Researcher: What chemical problem does this site on a gamma carbonic anhydrase family protein from unclassified Elusimicrobiota pose?

Modeller: Its helical surface interleaves greasy side chains with acidic ones, and neighbouring loops add both kinds of charge. A binder must cover the greasy parts while accommodating polar groups that lose their water. All structures and binding effects here are computed, not measured.

Researcher: The target is: MIREFGGHKPTIHPSAFVHETAEIIGKVTLEKNASVWPYCVLRGDIAEILIGEGTNIQDNTVIHTNEGKPSILGKGISVGHSVVLHGCTVKDHCIIGMGAILLDGTVVEEECIIGAGAVLSPNTKVAKGSMALGVPARVVRPLRLDEIEHILWNAQEYLRLSDAHRKTSRKIF

The starting antibody Fv is: VH: EVKLEESGGGLVQPGGSMKLSCAASGFDFSEVSMDWVRQSPEKGLEWVAEIKPKKYNYAIHYAESVKGRFTVSRDDSKSSVYLQMNSLRAEDTGIYYCSGDINQYWGQGTLVTVSA VL: QVVLTQSPGIMSASPGEKVTITCSASSSVSFLYWFQQKPGTSPKLWIYSTSFLLSGVPARFRGSGSGTSYSLTISRMEAEDAATYYCQQRSTYPITFGGGTKLEIK

A model of the two together, with the target as the first chain:
């Protein structure tokens, strides 16, 4: 369901894939080839939400914001299932592992992997090319080139898969 | 700080056999794919074989031109990769490079000459 | 097997000139890789996954393309860029390289 709130309408690029069960409300921008998967909630009723080119927001993920704390995602990001993004910035070409929580003011730089179930405390910064794990999350090592390539491949796979859903998935009942 | 060192090249007669070795250090060898790539003036760069790390069950792929004659293997405890070459032909002549992590790392190469 | 055809085979460029080297694939690939090689040395990975520069590669280099058509561009030729450049695909086995483009300085 795509909804206006407070005079603000979501801006959704025609190439973006939004599943019918996703809720997208207010100040939300989806760029070229972005995808939002089943049961996601993107609620832009305070500060804005921006989803960059080719970024996928996977099933049951919630994105919200706070006063002066927008949620800004760059391009080519894979946000895993059941992630909570709240007033954070994620730069290009990252994987946010399923079940992770990114709190207000966190910044994840380019080419990072945030481990499944990791919790980034408010204002945490993750430097470019890092693997960060745990509760609270800490950088444990730099990524290898094969891991950076995996990030790129995964985003491309979600683009291919979203196209397949447009073409072959339909409501039966 | 990454180092790949090939060894075992040399002169061999057609139909002969040779085993190349590559010792690696300075990176997490057990986590990455390793390749053999050869080079000749006639054919340029030619991929020969790949062996994947344990998390992909050490899956192996060969170039069609070497399938059935060459066998790639690795020993993670020694951070080493090997290429057993059998039934060698003149067209197998070239510099053989050990390479790893999506061809990010390269050794200096070892020359294999197959000549009567 | 995916055949990669590089063009031109050999070229010369003056310092400051824009250089474009192309790589054409016989069927669609997901990503393209570029290698630089100077005489007497091993190949060096230069551009990975089509458009990403490896650390230490000068910003004047650019990779682009999709599907079957890819290119490497140098915005302003420098003497140190004289080398042979190879493209590679890893999307379909066997992994294949292009025939190379020898870039010379005038």
């Amino acid at each position: 369901m795509i909804r206006e709130f407070g005079g603000h309408k979501p801006t959704i690029h025609p190439s973006a894939f939004v599943h019918e069960t996703a809720e997208i409300i207010g100040k939300v921008t989806l760029e070229k080839n972005a995808s939002v998967w089943p049961y996601c909630v993107l609620r832009g009723d305070i500060a804005e939400i921006l989803i960059g080119e080719g970024t996928n927001i996977q099933d049951n993920t919630v994105i919200h914001t706070n006063e002066g704390k927008p949620s800004i995602l760059g391009k080519g990001i894979s946000v895993g299932h059941s992630v909570v993004l709240h007033g954070c910035t994620v730069k290009d070409h990252c994987i946010i592992g399923m079940g992770a929580i990114l709190l207000d003011g966190t910044v994840v730089e380019e080419e990072c992997i945030i481990g499944a179930g990791a919790v980034l405390s408010p204002n945490t910064k993750v430097a470019k090319g890092s693997m960060a794990l745990g509760v609270p999350a800490r950088v444990v090592r730099p990524l290898r080139l094969d891991e950076i390539e995996h990030i790129l491949w995964n985003a491309q796979e979600y683009l291919r898969l979203s196209d397949a859903h447009r073409k072959t998935s339909r409501k039966i009942f | 700080e990454v180092k790949l060192e090939e060894s075992g090249g040399g002169l061999v007669q057609p139909g002969g056999s040779m085993k190349l070795s590559c010792a690696a250090s300075g990176f997490d060898f057990s986590e990455v794919s390793m390749d053999w790539v050869r080079q000749s003036p006639e054919k340029g760069l030619e991929w020969v074989a790949e062996i994947k790390p344990k998390k992909y069950n050490y899956a192996i792929h060969y170039a069609e031109s070497v399938k059935g004659r060459f066998t790639v293997s690795r020993d993670d405890s020694k951070s080493s990769v090997y290429l057993q070459m059998n039934s060698l032909r003149a067209e197998d002549t070239g510099i053989y490079y050990c390479s790893g992590d999506i061809n990010q790392y390269w050794g200096q190469g070892t020359l294999v000459t197959v000549s009567a | 097997q995916v055949v990669l055809t590089q063009s031109p085979g050999i070229m010369s460029a003056s310092p400051g000139e824009k250089v474009t080297i192309t790589c054409s694939a016989s069927s669609s690939v997901s990503f393209l890789y570029w290698f630089q090689q100077k005489p007497g040395t091993s190949p060096k990975l230069w551009i990975y996954s089509t458009s990403f520069l490896l650390s230490g590669v000068p910003a004047r280099f650019r990779g682009s393309g999709s599907g079957t058509s890819y290119s490497l561009t140098i915005s302003r030729m420098e003497a140190e860029d004289a080398a042979t450049y190879y493209c590679q695909q890893r999307s379909t086995y066997p992994i294949t390289f292009g025939g190379g483009t020898k870039l010379e300085i005038k």

Numbering runs sequentially along each chain, and residues without a heavy-chain or light-chain label are the target's. What does heavy-chain V32I + light-chain Y48W do?

Modeller: Predicted binding is reduced. In CDR-H1, isoleucine rests against R144, which valine only grazes. In the light-chain framework, tryptophan extends tyrosine's L145 contact to I148, E149 and L152. However, light-chain S30 loses its hydrogen bond to Q156. More contact need not mean a better fit, and the starting design remains the incumbent, our running best.

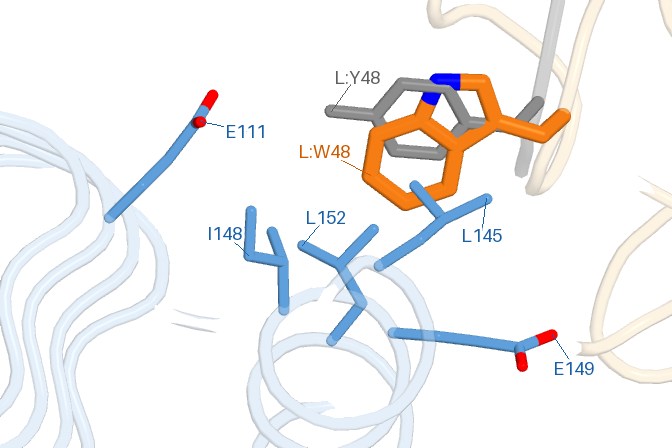
Light-chain Y48W beside L145, I148, E149 and L152, with the old side chain gray, the new one orange and the target blue. Dashes in these pictures mark polar contacts in a single prediction; only those that persist from model to model count as bonds in the text.

Researcher: What about light-chain F52R, in CDR-L2?

Modeller: It is predicted to be advantageous and becomes the incumbent. Arginine keeps phenylalanine's contacts with H93 and L152 and adds a salt bridge to E111. Its long stem can pack while its tip pairs with the acid, which probably outweighs the loss, here too, of the bond between light-chain S30 and Q156.

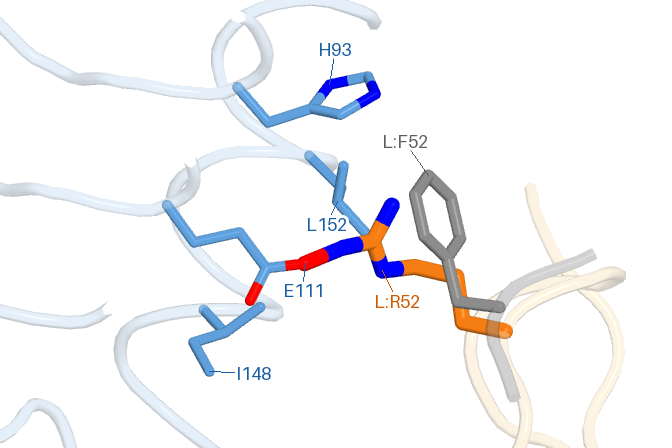
Light-chain F52R with H93, E111 and L152.

Researcher: And heavy-chain D101L + light-chain S30T?

Modeller: The pair is superior by the score and is carried forward. In CDR-H3, aspartate hydrogen-bonds to the backbone of D146 but puts two negative charges together. Leucine gives up that bond and lies against R144, L145 and D146. In CDR-L1, threonine adds Q156 to serine's W153 contact. Relieved repulsion and fuller packing could both contribute.

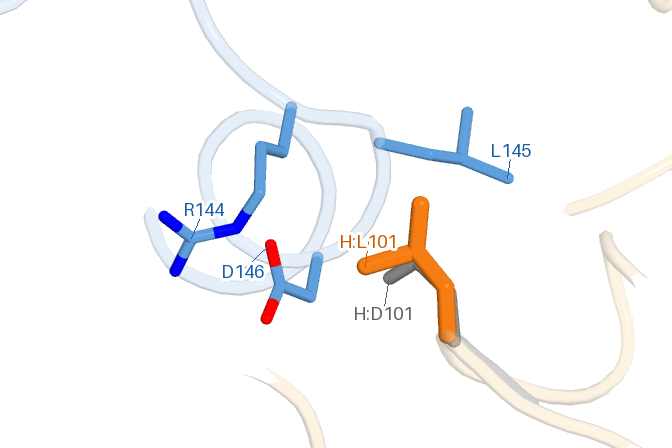
Heavy-chain D101L with R144, L145 and D146.

Researcher: How does the neighbouring heavy-chain I102L fare?

Modeller: It is expected to be a weaker binder. Isoleucine touches L145, D146 and E149, whereas leucine keeps only the two acids. Moving the branch apparently costs this residue its hydrophobic partner.

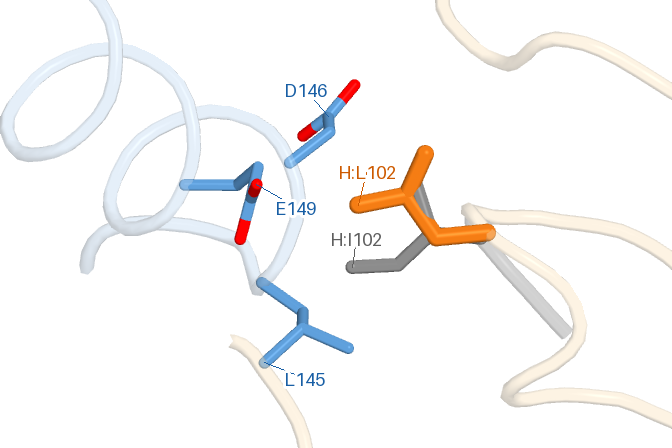
Heavy-chain I102L with L145, D146 and E149.

Researcher: What follows from heavy-chain E31L + Q104R?

Modeller: Predicted binding is greatly reduced. In the incumbent, heavy-chain E31 in CDR-H1 hydrogen-bonds to R144 through its backbone, and heavy-chain Q104 in CDR-H3 rests on L145. The variant has no reliable placement on the target, so contacts cannot tell us why it suffers.

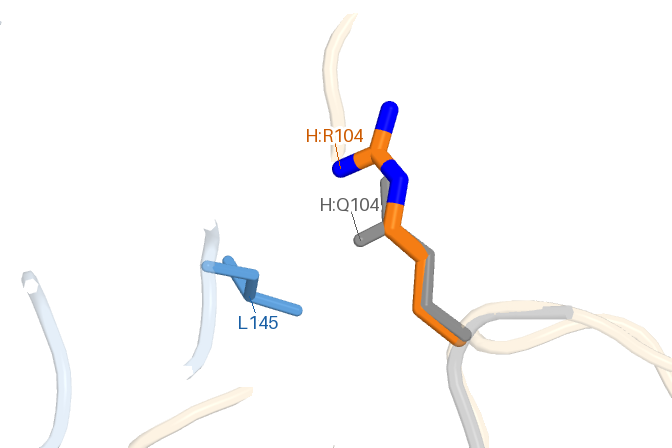
Heavy-chain Q104R near L145, overlaid on the incumbent's pose.

Researcher: And light-chain F31M, in CDR-L1?

Modeller: It is predicted to bind more weakly. Phenylalanine spans L152, W153 and Q156, while methionine misses Q156. A flexible chain probably covers this helical face less well than a broad ring.

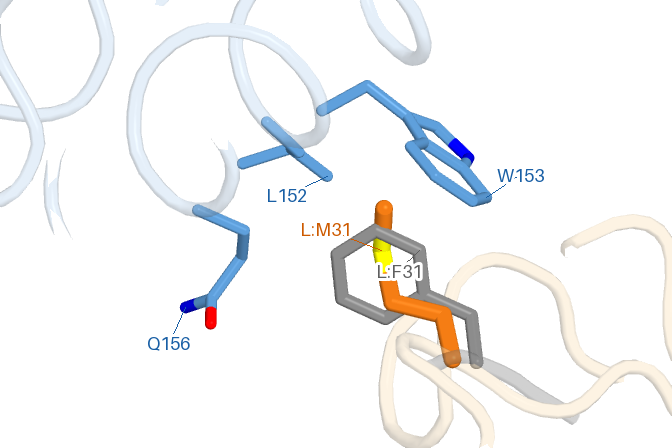
Light-chain F31M with L152, W153 and Q156.

Researcher: What of heavy-chain E31W + light-chain S49Y?

Modeller: The combination is predicted to be very damaging. It puts large rings in place of the glutamate beside R144 and a CDR-L2 serine that just brushes E149 and L152. Crowding is conceivable, but no trustworthy pose emerges to show it.

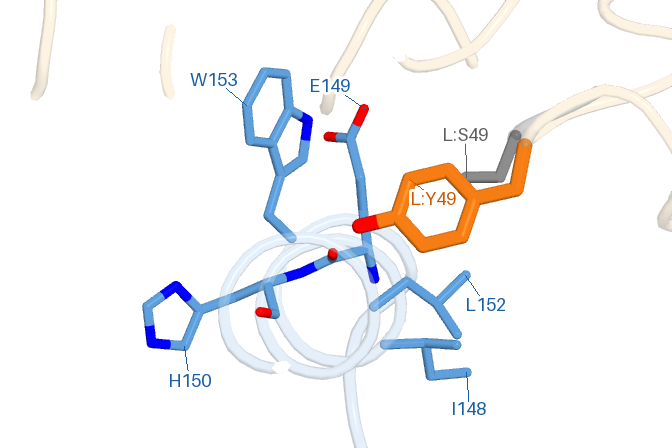
Light-chain S49Y near E149, L152 and W153, overlaid on the incumbent's pose.

Researcher: How does light-chain F31V compare?

Modeller: It is far inferior by the score. Valine keeps no stable target contact, the binder shifts, and light-chain T30 leaves W153. The short side chain seems unable to replace the ring's support on the helix.

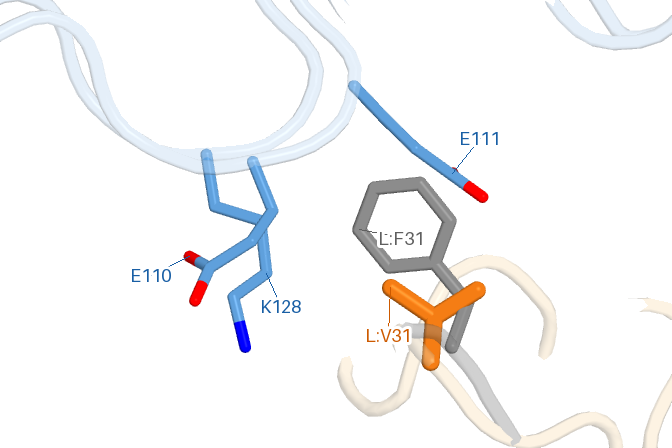
Light-chain F31V with E110, E111 and K128, the two designs overlaid.

Researcher: What does heavy-chain L101R do?

Modeller: Predicted binding is reduced. Arginine forms a salt bridge with D146, and heavy-chain D28 gains one with R144. But the new arginine lacks leucine's L145 contact and brings positive charge close to R144. Those costs appear to exceed the gains.

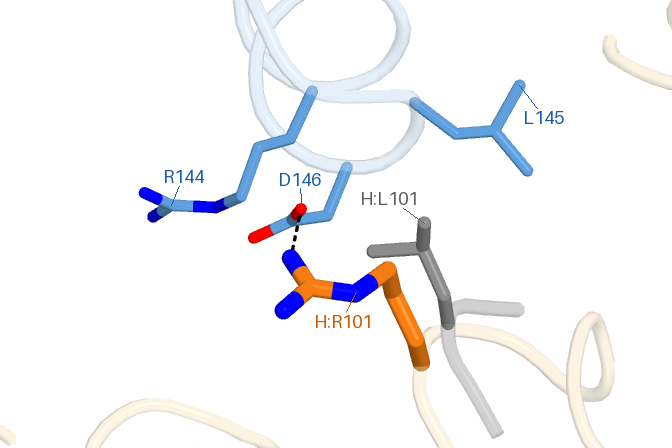
Heavy-chain L101R with R144, L145 and D146.

Researcher: And light-chain F31L?

Modeller: It is expected to be a much weaker binder. Leucine retains only L152 from the ring's partners. Light-chain T30 loses W153 and Q156, and light-chain Y33 stops packing against E149, although light-chain R52 gains packing on E111. Hydrophobicity alone seems insufficient here.

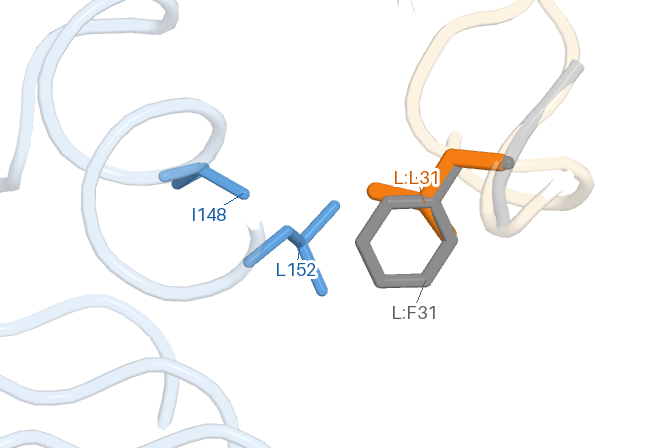
Light-chain F31L with I148 and L152, the two designs overlaid.

Researcher: What happens with light-chain R90N, in CDR-L3?

Modeller: It is predicted to bind far more weakly. Arginine only skims E149, and asparagine makes no lasting contact. Light-chain S49 gains a hydrogen bond to E149, while light-chain T30 loses W153 and Q156. So slight a direct contact hardly explains the drop; arginine may offset the acid's charge or support the loops.

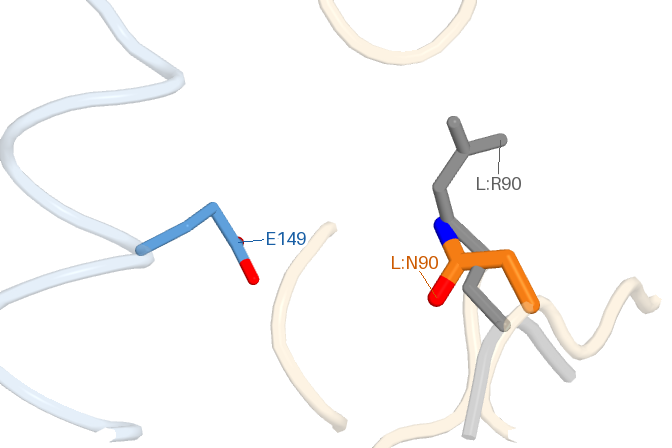
Light-chain R90N with E149.

Researcher: And next door, light-chain S91Q?

Modeller: Predicted binding is essentially unchanged, and the incumbent stays. Serine touches W153, whereas glutamine has no persistent partner, suggesting that this contact contributes little.

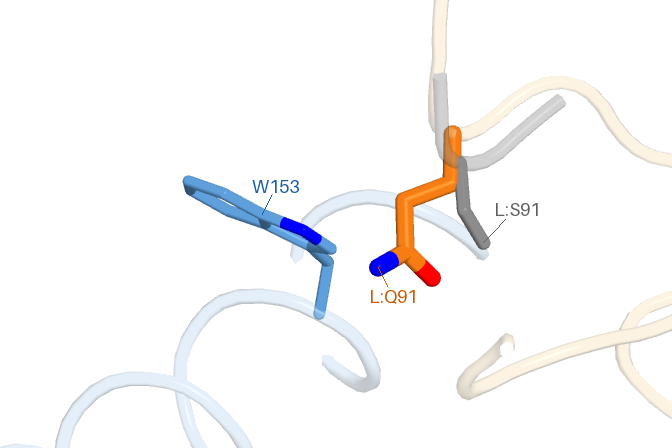
Light-chain S91Q with W153.

Researcher: How about heavy-chain L101M + light-chain S49D?

Modeller: The pair is predicted to be severely damaging. Methionine keeps leucine's partners. Aspartate presses on L152 but lies near the like-charged E111. Light-chain F31 loses W153 and Q156, and light-chain T30 loses W153. New contacts, including a salt bridge from light-chain R90 to E149, do not compensate. Repulsion is a plausible cause, though neither substitution is tested alone.

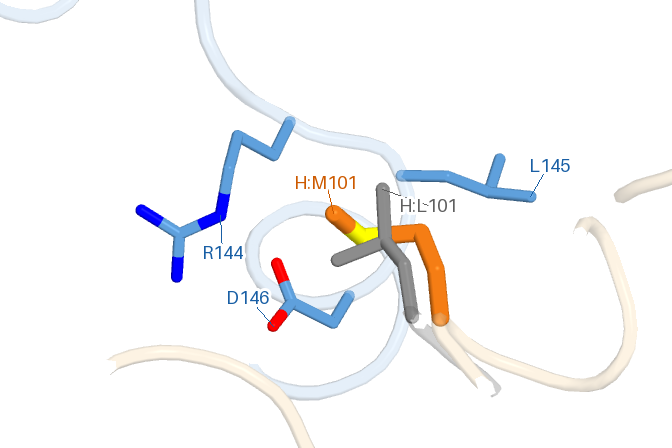
Heavy-chain L101M with R144, L145 and D146.

Researcher: What about heavy-chain Q104Y + light-chain S49T?

Modeller: Predicted binding is improved, making this the incumbent. Tyrosine keeps glutamine's contact with L145 but offers it an aromatic face. Threonine settles against E149 and L152, which serine scarcely reaches. Its extra methyl may fill a small gap, but the gain belongs to the pair.

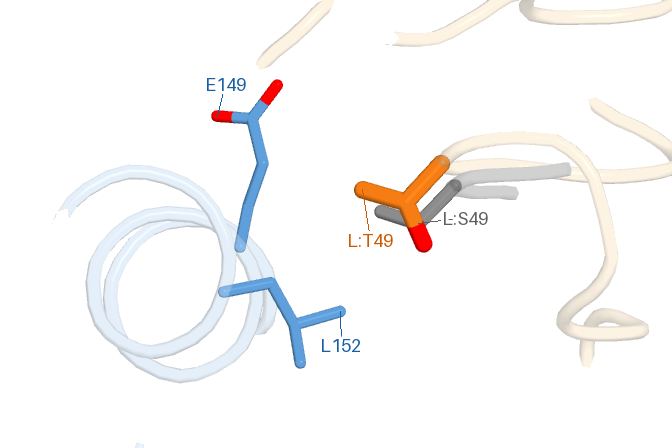
Light-chain S49T with E149 and L152.

Researcher: And heavy-chain E31F + light-chain Y33F?

Modeller: This is inferior by the score. The heavy-chain glutamate only grazes R144 and D146, and its replacement finds no stable contact. In CDR-L1, tyrosine hydrogen-bonds to E149 and W153; phenylalanine instead touches L145 and I148 in a different pose. The hydroxyl may help position the binder, though its effect is not isolated.

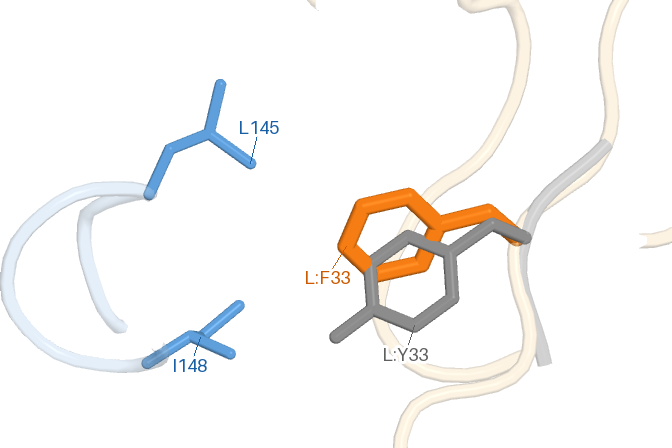
Light-chain Y33F with L145 and I148, the two designs overlaid.

Researcher: What comes of heavy-chain L101D + I102L?

Modeller: Predicted binding is sharply reduced. Aspartate trades leucine's packing for hydrogen bonds to the backbone of L145 and D146, again placing acid beside acid. Heavy-chain L102 does reach L145 this time, along with D146 and E149, but light-chain T30 loses Q156 and light-chain Y33 loses its E149 packing. Repulsion may compound a substitution already unfavorable alone.

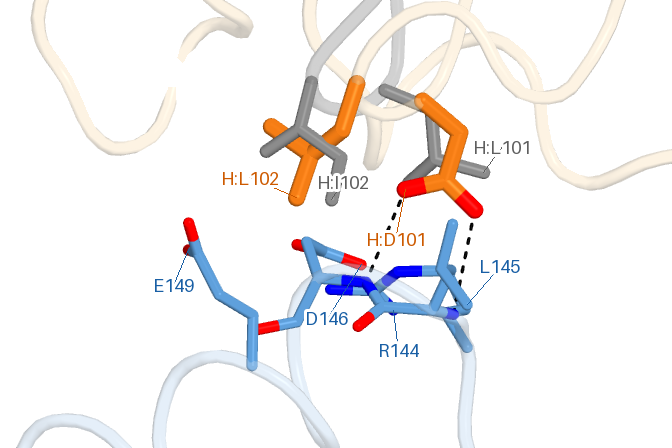
Heavy-chain L101D + I102L with R144, L145, D146 and E149.

Researcher: And heavy-chain L101Y + light-chain F31I?

Modeller: It is expected to be a weaker binder. Tyrosine keeps leucine's partners and hydrogen-bonds to the backbone of L145. Isoleucine holds L152 and W153 but exchanges Q156 for E149. Light-chain T30 and Y33 lose packing, although the former gains a hydrogen bond to Q156 and light-chain R90 pairs with E149. Given the earlier trials, losing the light-chain ring is the likelier cause.

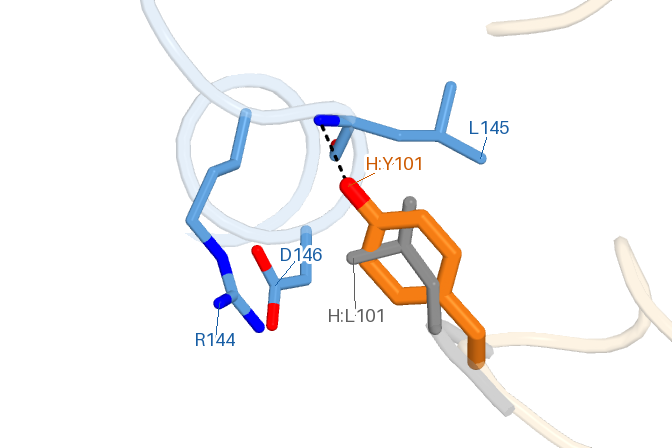
Heavy-chain L101Y with R144, L145 and D146.

Researcher: Which design comes out best overall?

Modeller: The one carrying heavy-chain D101L + Q104Y and light-chain S30T + S49T + F52R. It is predicted to bind far more tightly than the start, with a confidently modelled interface.

Its sequence is: VH: EVKLEESGGGLVQPGGSMKLSCAASGFDFSEVSMDWVRQSPEKGLEWVAEIKPKKYNYAIHYAESVKGRFTVSRDDSKSSVYLQMNSLRAEDTGIYYCSGLINYYWGQGTLVTVSA VL: QVVLTQSPGIMSASPGEKVTITCSASSSVTFLYWFQQKPGTSPKLWIYTTSRLLSGVPARFRGSGSGTSYSLTISRMEAEDAATYYCQQRSTYPITFGGGTKLEIK

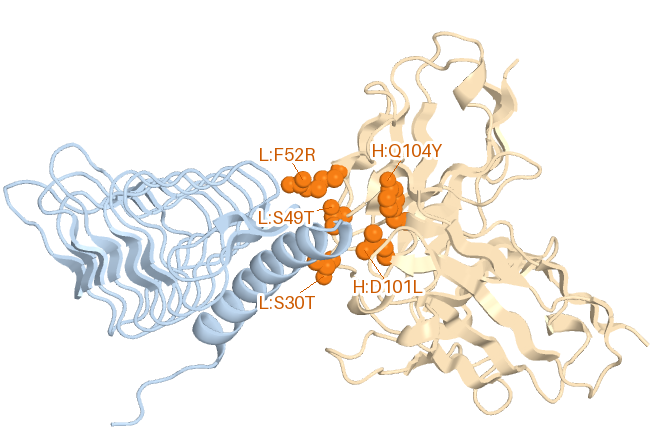
The final complex, with the target pale blue, the binder pale orange and side chains that differ from the start as orange spheres.

Researcher: What does this target want from a binder?

Modeller: The predictions favor uncharged packing around L145, from heavy-chain L101, I102 and Y104 and light-chain Y48 and L54. Further along the helix, they favor the ring of light-chain F31 across L152, W153 and Q156, supported by small threonines at light-chain positions 30 and 49, although each threonine arrives with another substitution. The polar groups are best served by light-chain Y33 hydrogen-bonding to E149 and W153, light-chain R52 pairing with E111, and light-chain R90 staying near E149.

They disfavor either charge at heavy-chain 101, leucine at heavy-chain 102, aliphatic replacements for light-chain F31, and asparagine at light-chain 90. On evidence from paired substitutions only, they also argue against an acid or large ring at light-chain 49, hydrophobic replacements for heavy-chain E31, and removing the hydroxyl of light-chain Y33.